User: How does a binder grip a largely helical surface where greasy side chains sit among charged and polar ones? My target is the HPt domain-containing protein from Adhaeribacter arboris, and my starting design is a 93-residue minibinder.

Target: MVPKKKPAKIQSSPSLKTRDYNASPPEANYINLTYLQEIAGGDVRFMSDIIILFLQQSPENVKNLNFLAKQNDWENLRKLVHKMRSPITLVGIEKLLKLLTKLEANTSKLIRLESVPSLVNLFTEVWEKAVIELQIKLNNLSQNNLEE

Starting binder: MARRRRRGETRAERRRRRKMRRFQRFLIFLFEEGLLFGLSLEELYFLFALIDEESDELDEEEEAAVIYKLRNKYGITEADIAEIAAAFRRRLR

Modelled complex:
């Protein structure tokens, strides 16, 4: 987490540094594009490119994650989980970030390894729902460009 | 797209906008090459700041601090940084 957490100061003014990954819209919402929108600075093409790249690459990553868990290959699973963090942060999938943190901790310290297959199954389930939502958001970005 | 202020963008705002566009290109480059490390986006921006030839954000002390953090926290060496920088510069041509 951000090293600037000070008890009194942080509570009073978390304006620009706050990542609202725990914010829950009225419905289950897996995707928070706020950070990507900030980086994009209004560049819809950049946002679309990042989303397209994630949709293209993440299926193979999820497939490999499941394979490594079945093989009890904790070292390579740890490496893959570590590598997946930045792409998932870019598209703002907080639930997957939380699962990656648990997976990385367990495989780095070689603790609670019996829970890793269940965590990978849950990761896959969340990922499947998140990519559906992400595709919808990608389509909306394209439609907004065409409307005017 | 409408800019933040009036159409009369200041010199500082233009410089910031151009830098952000270079950072965006850097992120796409890392993504396409499969070179995204386990860095946070903030740490990726620091890495970009080290290699961006047009950046003047970091003085020598700040560069040393970033290099130290990348090496000790993530095992990213100065040789790794140089290789990434060279590959990125080739992409920009």
């Amino acid at each position: 987490m951000v090293p600037k957490k000070k008890p009194a100061k942080i509570q009073s003014s978390p304006s620009l540094k706050t990542r609202d990954y725990n914010a829950s819209p009225p419905e289950a919402n897996y995707i928070n594009l706020t950070y990507l929108q900030e980086i994009a600075g209004g560049d819809v093409r950049f946002m679309s490119d990042i989303i397209i790249l994630f949709l293209q690459q993440s299926p193979e990553n999820v497939k490999n994650l499941n394979f490594l868990a079945k093989q009890n290959d904790w070292e390579n699973l740890r490496k893959l989980v570590h590598k997946m963090r930045s792409p998932i942060t870019l598209v703002g999938i907080e639930k997957l970030l939380k699962l990656l943190t648990k997976l990385e901790a367990n495989t780095s310290k070689l603790i609670r390894l019996e829970s890793v297959p269940s965590l990978v199954n849950l990761f896959t389930e969340v990922w499947e729902k998140a990519v559906i939502e992400l595709q919808i958001k990608l389509n909306n970005l394209s439609q907004n460009n065409l409307e005017e | 797209m409408a800019r933040r202020r009036r159409r009369g963008e200041t010199r500082a705002e233009r410089r910031r906008r151009r830098k952000m566009r270079r950072f965006q290109r850097f992120l796409i480059f890392l993504f396409e090459e499969g070179l995204l490390f386990g860095l946070s986006l903030e740490e990726l921006y620091f890495l970009f700041a080290l290699i961006d030839e047009e950046s003047d954000e970091l003085d020598e002390e700040e560069e040393a601090a970033v290099i130290y953090k990348l090496r000790n926290k993530y095992g990213i060496t100065e040789a790794d940084i140089a290789e990434i920088a060279a590959a990125f510069r080739r992409r920009l041509r």

Model: It has to bury nonpolar surface without stranding polar groups away from water or a partner. All structures and outcomes here come from computation, not experiment. Each candidate is compared with the parent, the best design so far, and its swaps carry forward only if it outperforms that parent.

User: What does p.Phe23Ser + p.Gln24Asp do in the binder's first helix?

Model: Phe23 grazes target Ile39, while Gln24 hydrogen-bonds to the backbone of target Ile39 and Ala40 and rests on target Phe46. The candidate underperforms badly in silico, with no reliable binding pose. Aspartate cannot donate those hydrogen bonds, a plausible cause, though either swap could be responsible.

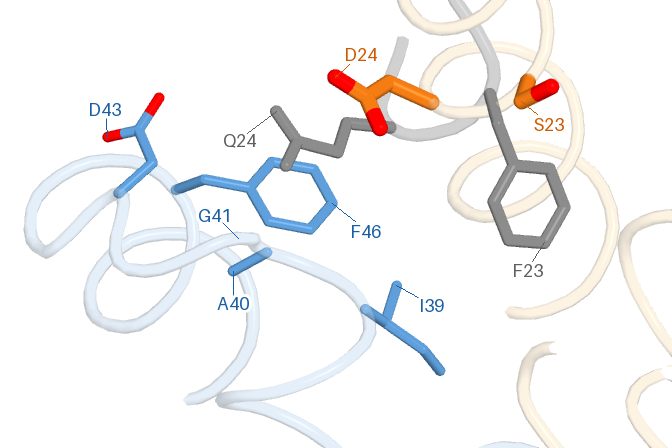
The swaps p.Phe23Ser + p.Gln24Asp beside target Ile39, Ala40 and Phe46, with old side chains gray, new ones orange and target residues blue. Dashes in these pictures mark polar contacts in a single prediction; the text follows the consensus of the predictions, so the two can differ.

User: And p.Gln24Glu alone?

Model: This replaces the amide that bonds to the target backbone with a similarly sized carboxylate. Predicted affinity falls. Glu24 still meets target Phe46, but lies near target Asp43, and the pose shifts. Charge repulsion and the missing hydrogen-bond donor probably both contribute.

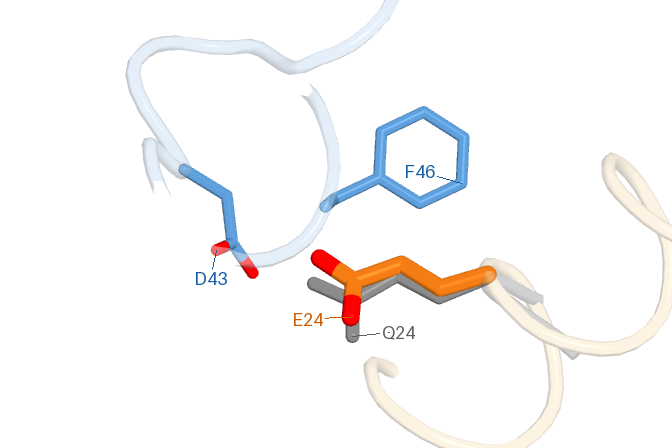
The swap p.Gln24Glu near target Asp43 and Phe46, with the old binder overlaid on the new pose.

User: What about p.Ile28Leu + p.Phe31Leu, further along that helix?

Model: Ile28 sits against target Phe46 and Ile50. Phe31 spans target Ile50, Leu53, Phe54, Gln57, Pro87 and Leu90, and its backbone hydrogen-bonds to Gln57. The pair is predicted to be harmful. Leu28 keeps its neighbors, but Leu31 loses target Phe54, Gln57 and Leu90, suggesting that leucine has too little reach there.

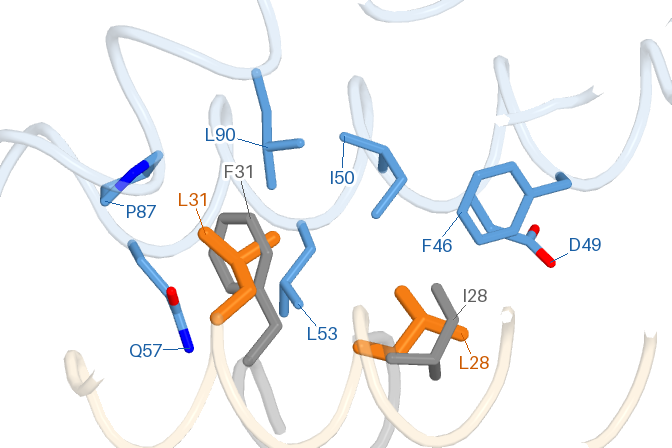
The swaps p.Ile28Leu + p.Phe31Leu among target Phe46, Ile50, Leu53 and Pro87.

User: How does p.Phe31Met + p.Glu32Lys fare?

Model: Phe31 covers that broad patch, and Glu32 leans on target Leu53. Predicted affinity is essentially unchanged, so the parent stays. Met31 retains target Ile50, Leu53, Phe54 and the bond to Gln57, while Lys32 still touches Leu53. A long, flexible nonpolar chain apparently can stand in for the ring.

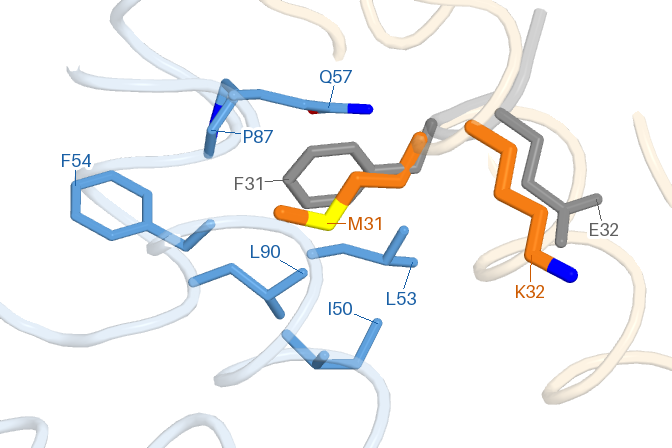
The swaps p.Phe31Met + p.Glu32Lys beside target Ile50, Leu53, Phe54 and Gln57.

User: What happens with p.Leu35Gly?

Model: Leu35, in the loop after the first helix, has no steady target contact. Predicted affinity rises, and this candidate becomes the parent. Gly35 only brushes target Gln57, Lys83 and Pro87. Elsewhere, binder Leu27 gains target Phe46, and target His82 trades its contact with binder Tyr74 for a hydrogen bond to the backbone of binder Gly38. Glycine may let the loop settle more comfortably.

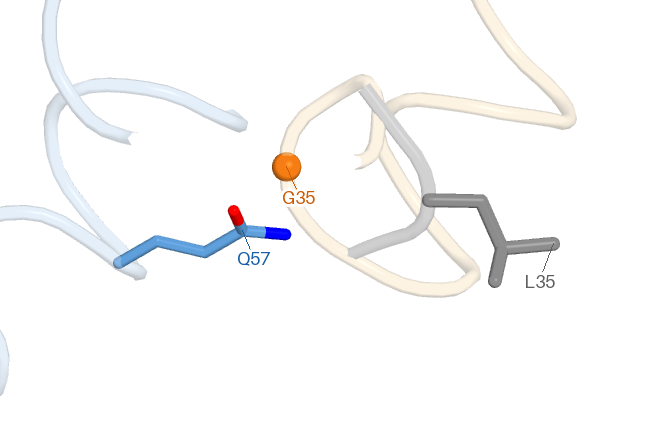
The swap p.Leu35Gly near target Gln57, with the old binder overlaid on the new pose.

User: And p.Ile28Ala + p.Leu41Ser?

Model: Ile28 now touches target Phe46, Asp49, Ile50 and Leu53. Leu41, in the second helix, lies against target Tyr35, Thr89 and Leu90. Predicted affinity falls sharply. Ala28 loses contact, Ser41 hydrogen-bonds to target Glu38, and the shifted pose breaks binder Gln24's bonds to the target backbone. New polar contacts seem a poor exchange for nonpolar bulk.

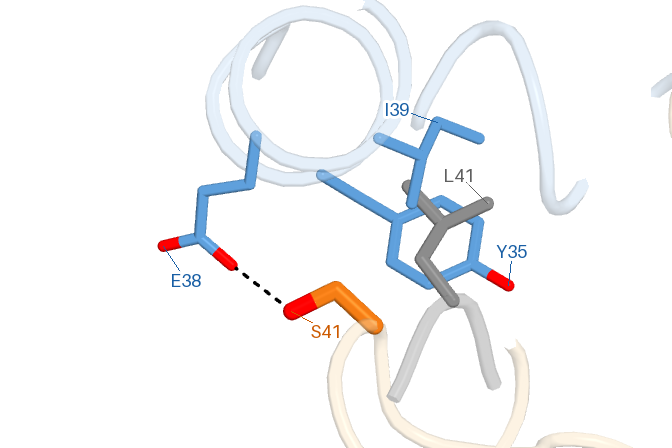
The swap p.Leu41Ser near target Tyr35, Glu38 and Ile39, with the old binder overlaid on the new pose.

User: What about p.Ile28Asn + p.Phe31Tyr?

Model: Both original residues press against target Ile50 and Leu53. This pair is predicted to be very harmful, and no dependable pose emerges. Burying an amide and a hydroxyl in a greasy patch may be costly, but there are no contacts to confirm that.

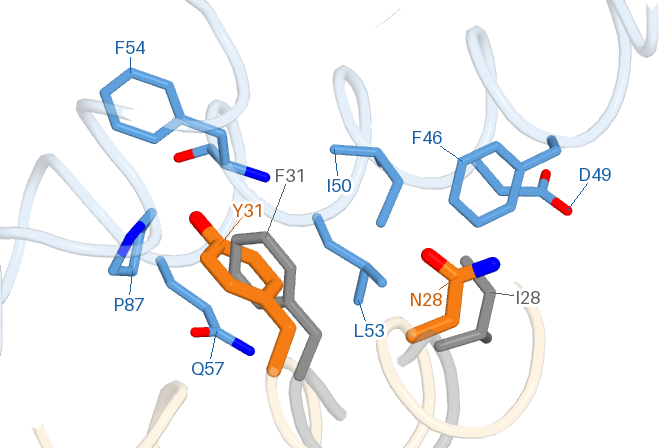
The swaps p.Ile28Asn + p.Phe31Tyr overlaid on the parent's pose, near target Phe46, Ile50, Leu53 and Phe54.

User: How about p.Gly35Phe + p.Leu41Met?

Model: Gly35 skims the target, and Leu41 contacts target Tyr35, Thr89 and Leu90. The candidate underperforms by a wide margin in silico. Phe35 only grazes target Ser86, Met41 moves to target Glu38 and Ile39, and binder Ile28 loses most of its packing. Bulk in the loop may unseat the binder, though methionine could share the blame.

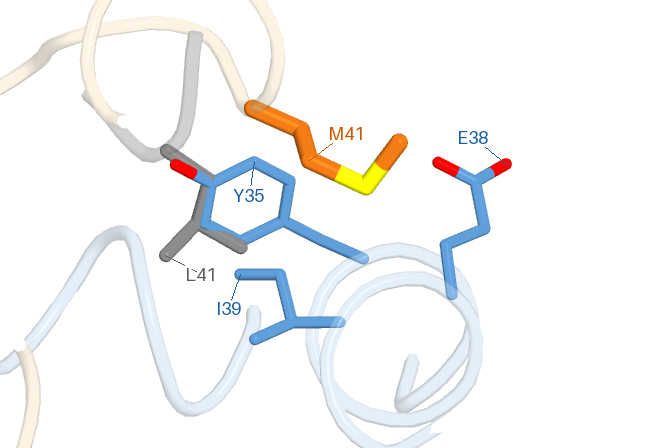
The swap p.Leu41Met near target Tyr35, Glu38 and Ile39, with the old binder overlaid on the new pose.

User: What follows from p.Leu36Asp + p.Tyr45Met?

Model: Loop residue Leu36 rests on target Ser86 and Pro87, while Tyr45, in the second helix, makes no lasting contact. Predicted affinity falls steeply. Asp36 forms a salt bridge with target Arg85 in a shifted pose, and Met45 stays off the target. The bridge apparently cannot replace leucine's packing.

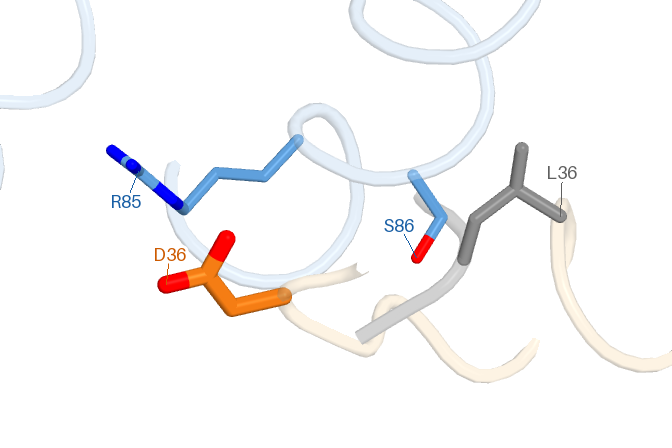
The swap p.Leu36Asp near target Arg85 and Ser86, with the old binder overlaid on the new pose.

User: And p.Phe23Lys + p.Leu36Ile?

Model: In this parent Phe23 lies against target Ile39, and Leu36 against target Ser86 and Pro87. Together the swaps are predicted to be very harmful. Neither new residue holds a target contact. Isoleucine is greasy like leucine, so shape may matter at position 36, but its effect is not isolated.

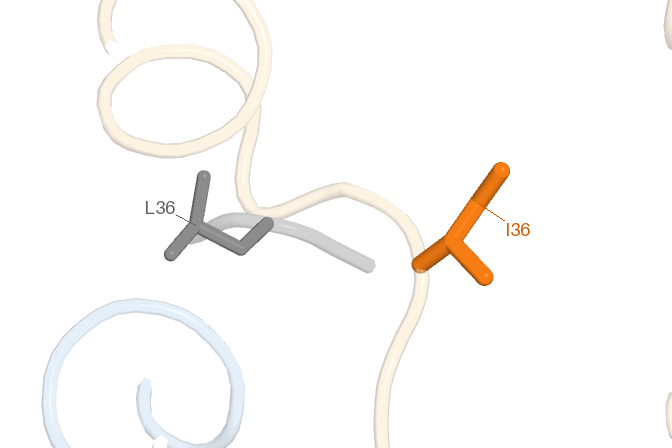
The swap p.Leu36Ile, with the old binder overlaid on the new pose and no target residue close enough to draw.

User: What does p.Leu36Phe + p.Leu41Lys do?

Model: These leucines cover target Ser86 and Pro87, and target Tyr35, Thr89 and Leu90, respectively. The candidate underperforms in silico. Phe36 scarcely reaches Ser86, Lys41 lies along target Glu38 and Ile39, and the pose shifts, breaking binder Gln24's bonds to the target backbone. Larger side chains probably fit these sites less well.

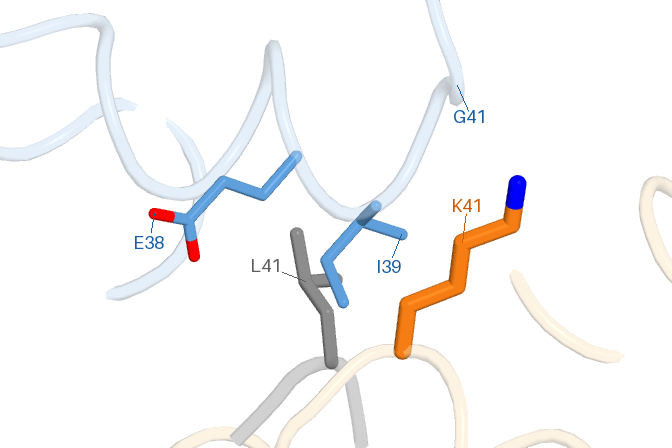
The swap p.Leu41Lys near target Glu38, Ile39 and Gly41, with the old binder overlaid on the new pose.

User: How does p.Ile28Lys + p.Leu36Met compare?

Model: Ile28 occupies the patch around target Phe46 and Ile50, and Leu36 meets target Ser86 and Pro87. Predicted affinity falls a long way. Lys28 gives up its packing for a salt bridge with target Asp49, while Met36 touches target Ser86 and Leu90. Again, a charge pair seems not to repay lost nonpolar contact.

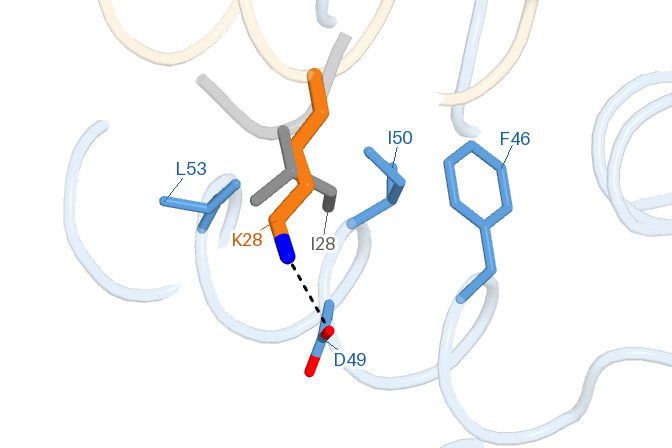
The swap p.Ile28Lys among target Phe46, Asp49, Ile50 and Leu53.

User: And p.Phe23Ile by itself?

Model: Phe23's partner is target Ile39. This single swap is predicted to be very harmful. Ile23 makes no steady contact, and binder Leu27 loses target Phe46. The ring's reach and shape appear to matter beyond simple greasiness.

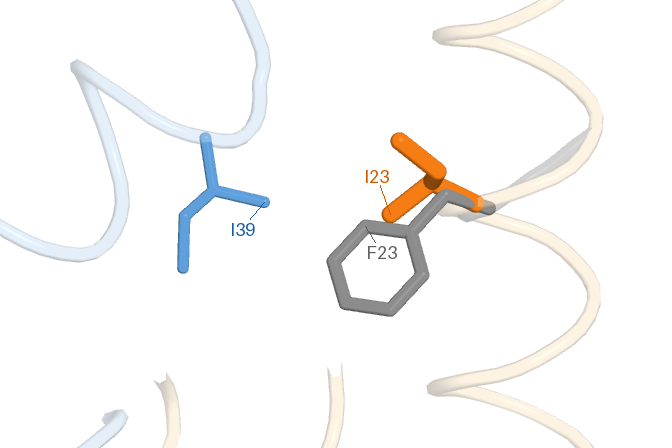
The swap p.Phe23Ile beside target Ile39.

User: What about p.Ile28Val + p.Gly34Tyr?

Model: Ile28 touches target Phe46, Asp49, Ile50 and Leu53, and Gly34, ending the first helix, brushes target Lys83. The candidate outperforms the parent in silico, so both swaps carry forward. Val28 keeps all but Leu53, Tyr34 has no stable contact, and binder Gly38's backbone bond moves from target His82 to Ser86. Valine preserves a branched nonpolar shape, but the contacts do not clearly explain the gain or assign it to either swap.

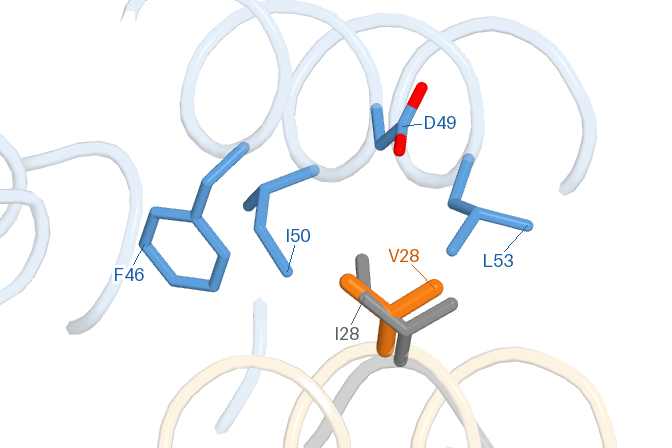
The swap p.Ile28Val among target Phe46, Asp49, Ile50 and Leu53.

User: What happens with p.Gln24Met + p.Phe37Asp?

Model: Gln24 still bonds to the backbone of target Ile39 and Ala40, and loop residue Phe37 lightly touches target Lys83 and Ser86. In silico the pair underperforms severely, yielding no trustworthy pose. Like the acids tried earlier, methionine lacks glutamine's hydrogen-bond donor, a likely factor, though Asp37 may also contribute.

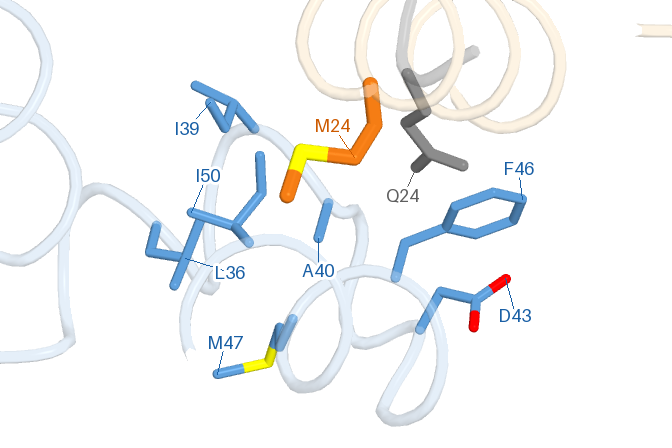
The swap p.Gln24Met near target Ile39, Ala40, Asp43 and Phe46.

User: And p.Phe31Met + p.Phe46Leu?

Model: Phe31 contacts target Ile50, Leu53, Phe54, Gln57 and Pro87. The binder's own Phe46, in its second helix, has no steady target contact. Predicted affinity rises, making this the parent. Met31 keeps Ile50, Leu53, Phe54 and the backbone bond to Gln57, while Leu46 stays off the target. Met31 earlier came in a neutral pair, so Leu46 or the changed background may matter, but the contacts leave the gain unexplained.

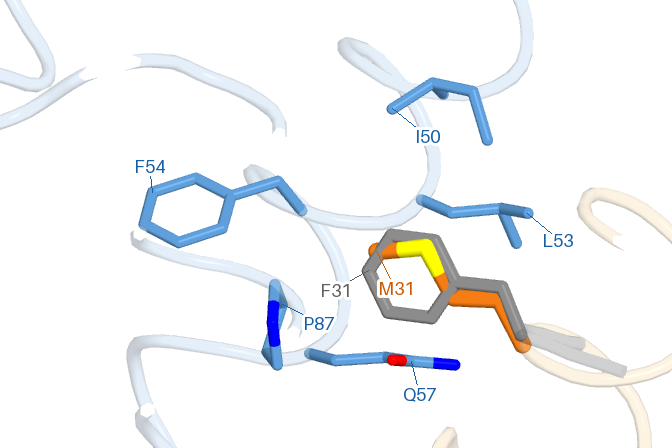
The swap p.Phe31Met beside target Ile50, Leu53, Phe54 and Gln57.

User: How does p.Glu53Pro + p.Ala64Glu fare?

Model: Neither Glu53, in a binder loop, nor Ala64, in the third helix, steadily touches the target. The swaps are predicted to be harmless but bring no gain, so the parent stays. The new residues also lie off the interface, which probably explains it.

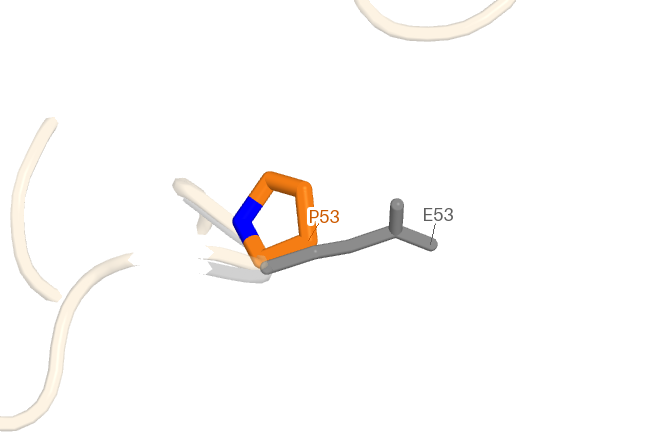
The swap p.Glu53Pro, with no target residue close enough to draw.

User: What about p.Leu36Gln + p.Leu41Pro?

Model: Leu36 rests on target Ser86 and Pro87, and Leu41 now on target Tyr35 and Ile39. Predicted affinity falls sharply. Gln36 turns to target Lys83 and hydrogen-bonds to Asn61, Pro41 meets target Tyr35 and Thr89, and binder Gly38 loses its bond to Ser86. Glutamine may pull the loop out of place, and proline may strain the helix.

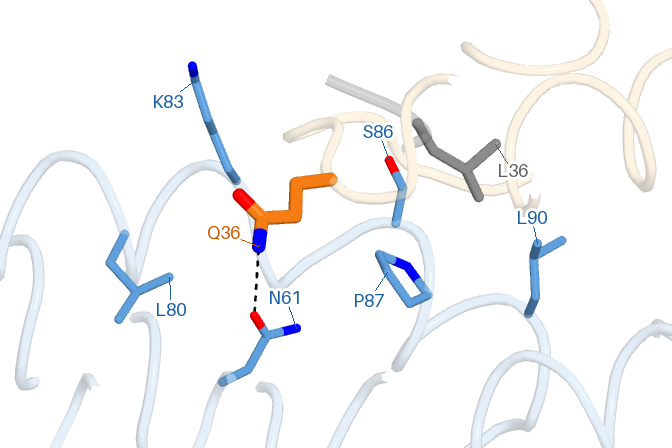
The swap p.Leu36Gln near target Asn61, Lys83, Ser86 and Pro87.

User: Which design is best overall?

Model: The one carrying p.Ile28Val + p.Phe31Met + p.Gly34Tyr + p.Leu35Gly + p.Phe46Leu. It far outperforms the starting binder in silico, with a confidently predicted interface.

Final binder: MARRRRRGETRAERRRRRKMRRFQRFLVFLMEEYGLFGLSLEELYLLFALIDEESDELDEEEEAAVIYKLRNKYGITEADIAEIAAAFRRRLR

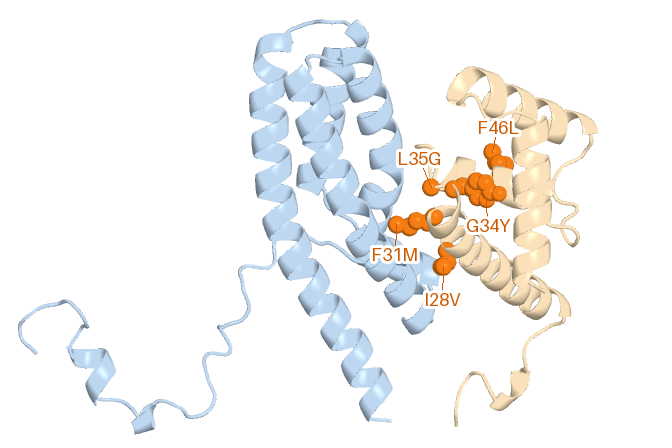
The whole final complex, with the target pale blue, the binder pale orange and side chains that differ from the start as orange spheres.

User: So what does this target want from a binder?

Model: The predictions favor a helix that lays nonpolar side chains on target Phe46, Ile50, Leu53 and Phe54: valine or isoleucine at binder position 28, and methionine or phenylalanine at 31. They favor keeping binder Gln24 to hydrogen-bond to the target backbone, and Phe23, although its ring is not a steady contact in the final model. Nearby, binder Arg21 forms a modelled salt bridge with target Asp43.

In the binder's loop, they favor glycine at 35, leucine at 36 against target Ser86 and Pro87, and backbone hydrogen bonds to Ser86, followed by leucine at 41 against target Tyr35. The evidence for both leucines comes only from paired swaps.

They disfavor an acid at 24, losing the ring at 23, a tiny or polar residue at 28, and giving up nonpolar packing to gain a salt bridge or hydrogen bond.